Mutating a minibinder against a Rieske domain-containing protein

The target is a Rieske domain-containing protein from Tetrapoda: MDLDGSEQDPEVQEHSPVYVGREEDIKKSERMTAVVHDREVVIFYHKEEYHAMDIRCYHSGGPLHLGEIEDFDGRPCIVCPWHKYKITLATGEGLYQSINPRDPSAKPKWCSKGVKQRIHKVTVDNGSIYVTLSNEPFKCDSDFYATGDFKVIRSPFR

The starting minibinder is: GLSIEERVKEALEFAKENFKEENKELFNLLIKKFGEKEFEKILKLLEKRIEEAIKEKVKDSEDYKEEMEIIIYQFFDNFFYSVKELEENQ

All structures and outcomes here are computed rather than measured, with each mutation judged by comparing predicted interfaces.

The first trial, Phe79Asn in the binder's fourth helix, is predicted to yield a far looser binder. Phe79 rests against the target's Ile99 and Pro101, whereas the mutant cannot be placed with confidence. A small polar amide is probably a poor substitute for a ring on this hydrophobic patch.

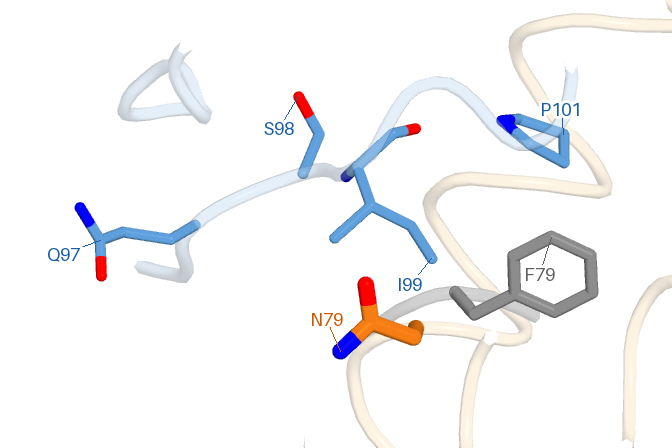
Phe79Asn near target Gln97, Ser98, Ile99 and Pro101, with the old side chain gray, the new one orange and target residues blue. Only one of the repeated predictions is pictured each time, with dashes for its possible hydrogen bonds; some don't hold up in repeat predictions, and the text doesn't count them.

With Asn78Phe in place, the binder is predicted to underperform the baseline, still the starting design. Asn78 touches the target's Tyr96, Gln97 and Ile99 and hydrogen-bonds to the Gln97 backbone. The mutant's position is uncertain, but the site plausibly needs a compact polar group.

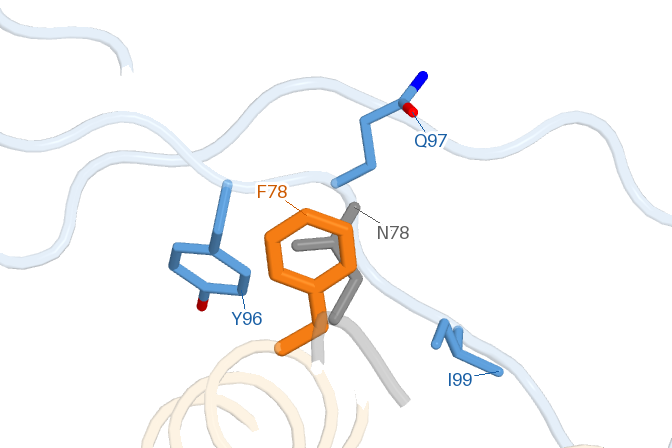
Asn78Phe with target Tyr96, Gln97 and Ile99.

Our model suggests that Tyr73Phe has little effect on recognition. Tyr73 hydrogen-bonds to the target's His59 and lies against His59 and Tyr85, while phenylalanine only grazes His83. Either those contacts are worth little or gains elsewhere offset them, such as a hydrogen bond from binder Arg49 to the target's Pro104 backbone. The baseline stays.

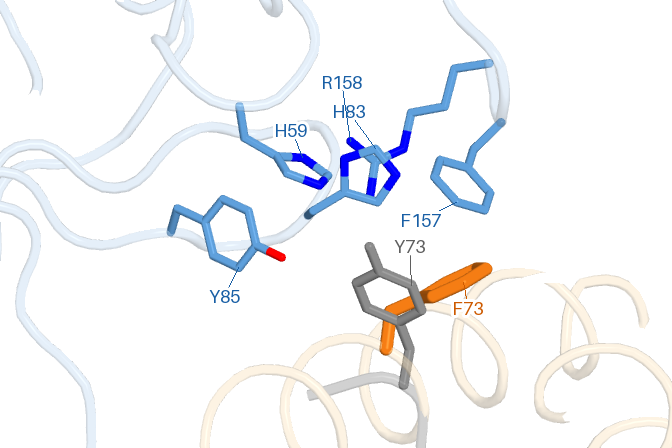
Tyr73Phe with target His59, His83, Tyr85, Phe157 and Arg158.

Phe80Trp, also in the fourth helix, yields a binder with about the same predicted affinity. Neither ring makes lasting contact with the target, so the extra bulk seems to have nothing to grip. Phe80 is retained.

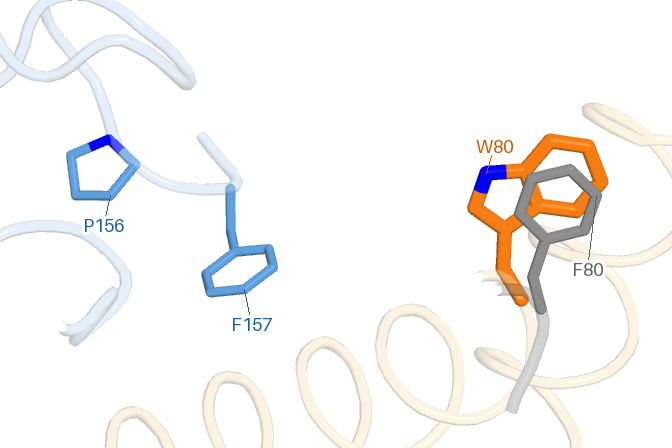
Phe80Trp with target Pro156 and Phe157.

With Phe75Tyr, the binder is expected to outperform the baseline. Phe75 touches the target's Ile99, and tyrosine keeps that contact while reaching Pro108. Binder Leu45 also meets target Ser105, although binder Asp77 loses its salt bridge to target Lys113. The longer side chain appears to fit this loop better, and Tyr75 joins the baseline.

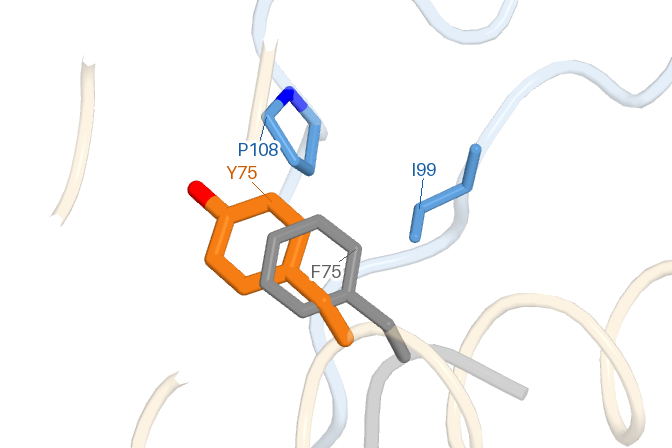
Phe75Tyr with target Ile99 and Pro108.

Modelling indicates that Tyr75Leu hinders recognition. Leucine loses the target's Pro108 and scarcely reaches Ile99, while Ile42, Leu45 and Leu46 in the binder's third helix give up contacts with target Pro104 and Ser105. Hydrophobicity without tyrosine's reach seems insufficient, and Tyr75 stays.

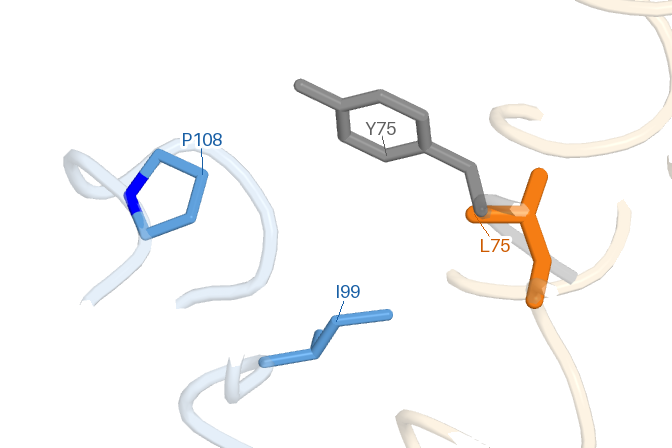
Tyr75Leu with target Ile99 and Pro108.

Asn78Asp, applied to this binder, is predicted to tighten binding. Aspartate loses the contact with target Ile99, but stays against Tyr96 and Gln97, keeps the bond to the Gln97 backbone and adds one to its side chain. Binder Tyr75 now hydrogen-bonds to Gln97 too. A carboxylate is a good acceptor for a glutamine amide, and this network likely outweighs the lost bond between binder Ser82 and target Ser98. Asp78 is carried forward.

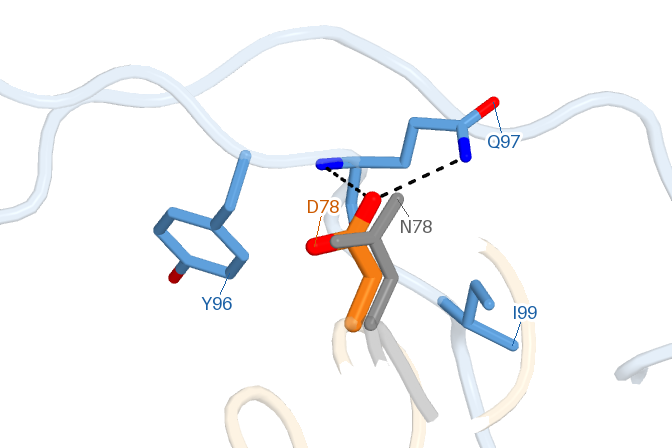
Asn78Asp with target Tyr96, Gln97 and Ile99.

Carrying Arg49Gln in its third helix, the binder falls far below the baseline in the predictions. Arg49 stretches along the target's Ser105, Lys107 and Pro108, whereas glutamine only hydrogen-bonds to the Pro104 backbone. Binder Ile42, Leu45 and Leu46 lose contacts as well, suggesting that the long arginine helps seat the whole helix on the loop.

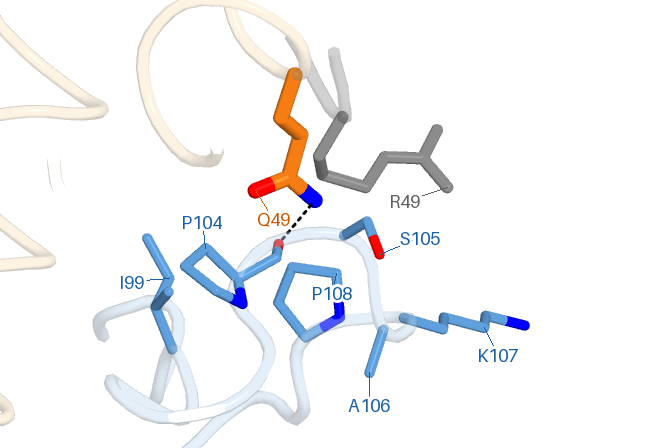
Arg49Gln with target Ile99, Pro104, Ser105, Ala106, Lys107 and Pro108.

Our model suggests that Ser82Asn leaves recognition essentially unchanged. In the binder's fourth helix, Ser82 touches target Ile99 and hydrogen-bonds to the backbone of Gln97 and Ile99. Asparagine preserves this and also touches Tyr96 and Ser98, to no clear benefit. The backbone bonds may be what matters, and serine remains.

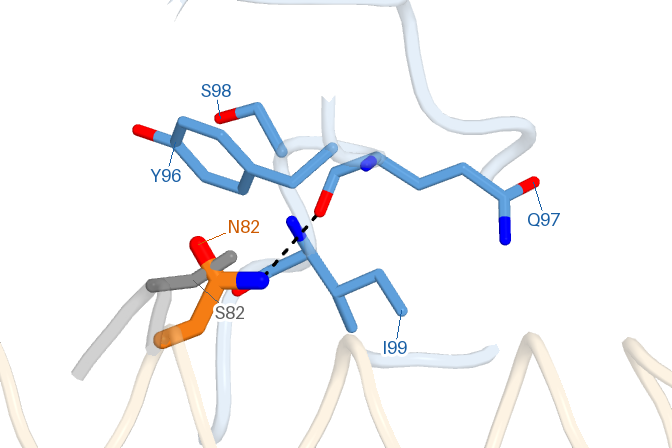
Ser82Asn with target Tyr96, Gln97, Ser98 and Ile99.

Tyr75Ser is computed to yield a much weaker binder. In the baseline, Tyr75 hydrogen-bonds to the target's Gln97 and lies against Gln97 and Pro108. Serine holds no steady contact, and the binder's third helix again loses part of its grip. A hydroxyl on so short a side chain presumably cannot span the gap.

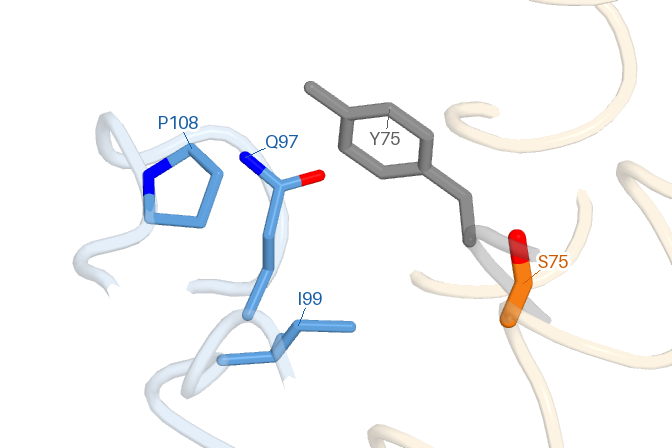
Tyr75Ser with target Gln97, Ile99 and Pro108.

With Val83Met in place, the modelled binder surpasses the baseline. Val83, late in the fourth helix, has no consistent target contact in this background, but methionine settles against the target's Pro101. A longer, flexible nonpolar chain probably suits the exposed proline ring. Met83 enters the baseline.

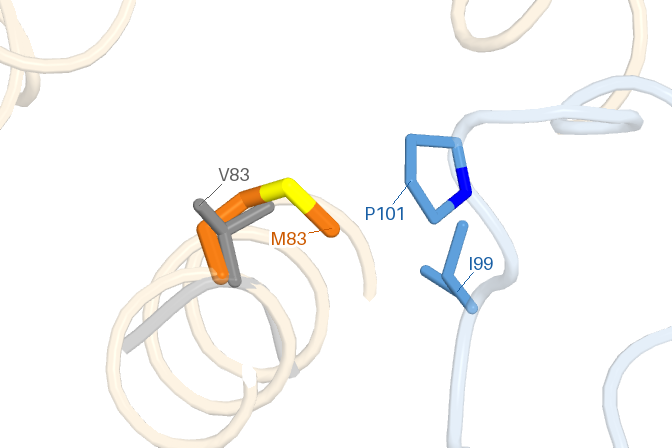
Val83Met with target Ile99 and Pro101.

The model suggests that Glu38Trp, in the third helix, greatly hinders recognition. Glu38 makes no stable target contact, while tryptophan touches target Pro101 and hydrogen-bonds to its backbone. However, binder Phe34 loses Pro101, Leu46 loses Ile99, and Arg49 trades its packing on Ser105 for backbone bonds. The bulky ring may displace better interactions than it supplies, so Glu38 stays.

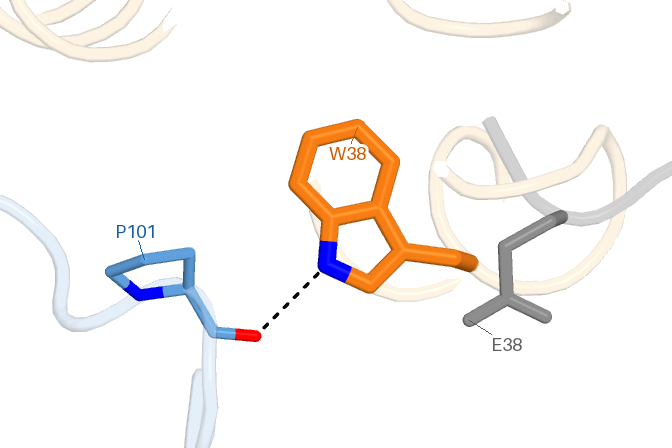
Glu38Trp with target Pro101.

Asn18Glu, in the binder's first helix, gives predicted binding equivalent to the baseline. Neither residue engages the target, so the added charge is probably too remote to matter. The mutation is not kept.

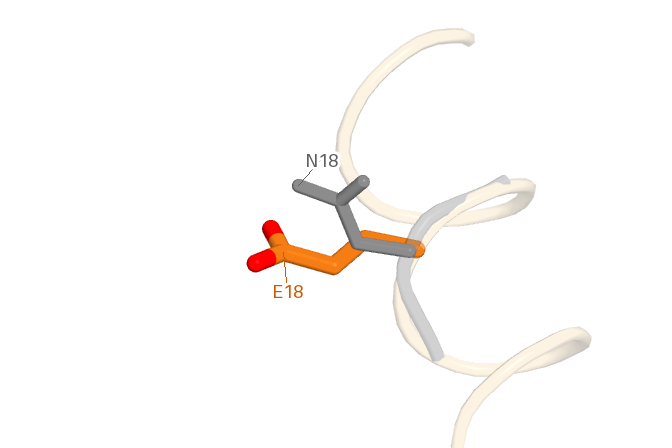
Asn18Glu, with no target residue close enough to draw.

With Tyr75Phe, the binder is predicted to underperform the baseline by a wide margin. Removing the hydroxyl eliminates the hydrogen bond to target Gln97, and the ring no longer stays against Gln97 or Pro108. Binder Ile42, Leu45 and Leu46 also lose contacts, and a restored salt bridge from binder Asp77 to target Lys113 does not compensate. Taken with leucine and serine, this implies that the position needs both ring and hydroxyl.

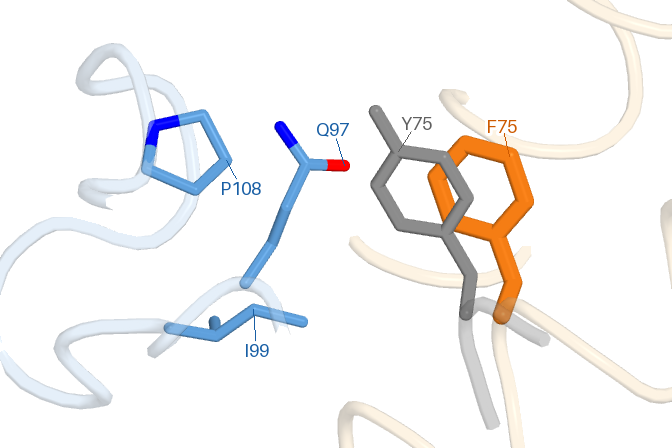
Tyr75Phe with target Gln97, Ile99 and Pro108.

Our model finds that Tyr73Asn hardly affects recognition. By now Tyr73 rests on the target's His83, and asparagine merely brushes Arg158. Since phenylalanine was also tolerated, this position appears to contribute little. The baseline keeps Tyr73.

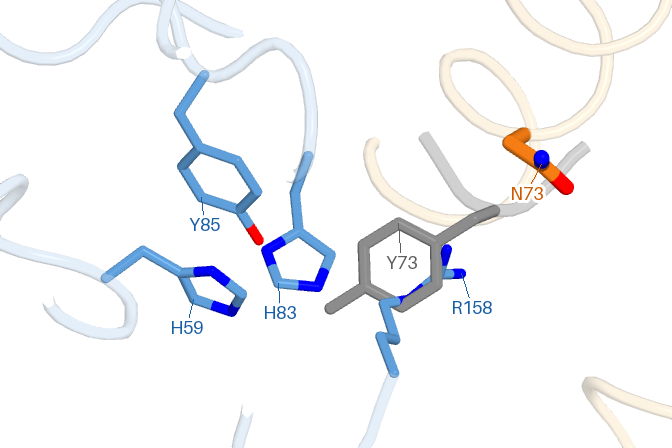
Tyr73Asn with target His59, His83, Tyr85 and Arg158.

Ser82Tyr, applied to the baseline, is expected to loosen binding sharply. Tyrosine touches the target's Tyr96, Ser98 and Ile99, as asparagine did, but forfeits the backbone hydrogen bonds to Gln97 and Ile99. The binder shifts, and its Phe34, Ile42 and Leu45 lose contacts with the target loop. The ring is likely too large for a site that accepts serine or asparagine.

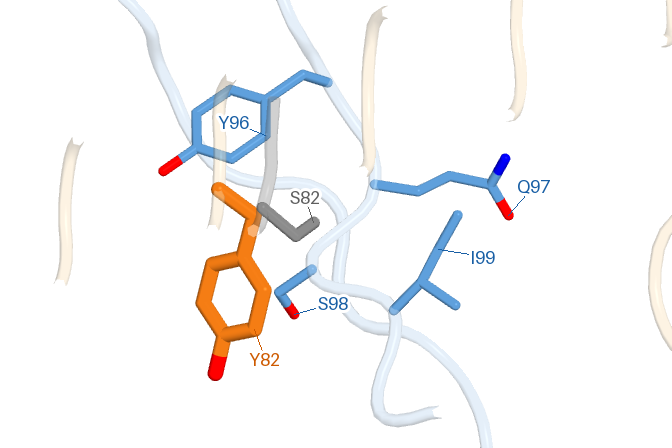
Ser82Tyr with target Tyr96, Gln97, Ser98 and Ile99.

With Ile70Val in the fourth helix, predicted binding drops far below the baseline. Both side chains lie against the target's Lys84, and the only contact lost is between binder Leu46 and target Ile99. The contacts do not explain so large an effect. Ile70 is retained.

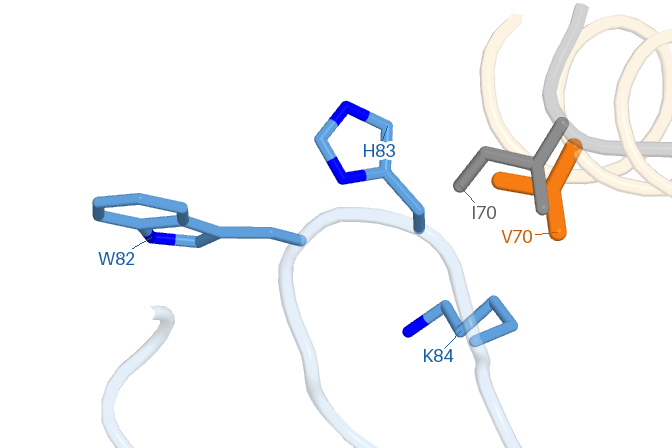
Ile70Val with target Trp82, His83 and Lys84.

The best design combines Phe75Tyr, Asn78Asp and Val83Met. It is predicted to bind far better than the starting design, with a confidently modelled interface.

Its sequence is: GLSIEERVKEALEFAKENFKEENKELFNLLIKKFGEKEFEKILKLLEKRIEEAIKEKVKDSEDYKEEMEIIIYQYFDDFFYSMKELEENQ

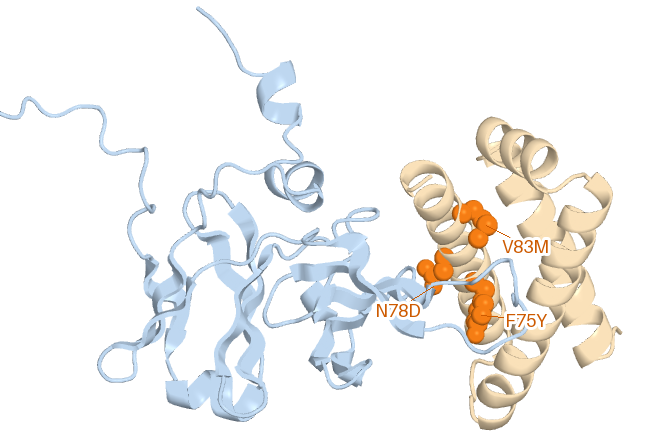
The final complex, with the target pale blue, the binder pale orange and side chains that differ from the start as orange spheres.

For this target, the predictions favor a helix laid along Tyr96 to Ile99, with polar groups matched to Gln97 and the nearby backbone. On the binder, that means tyrosine at 75, aspartate at 78 and a small hydrogen-bonding residue, serine or asparagine, at 82. The target's Ile99 and Pro101 favor nonpolar partners, here binder Phe79 and Met83. The loop around target Pro104 and Ser105 is held by binder Ile42, Leu45 and the long Arg49, while binder Ile70 is best kept against target Lys84.

The predictions argue against bulky aromatics at binder positions 38, 78 and 82, against the shorter side chains tried at 49, 70 and 79, and against removing either the ring or the hydroxyl of Tyr75. Binder positions 18, 73 and 80 tolerate the changes tried without gaining from them. A new contact appears most useful when it leaves the existing hydrogen bonds and loop packing largely intact.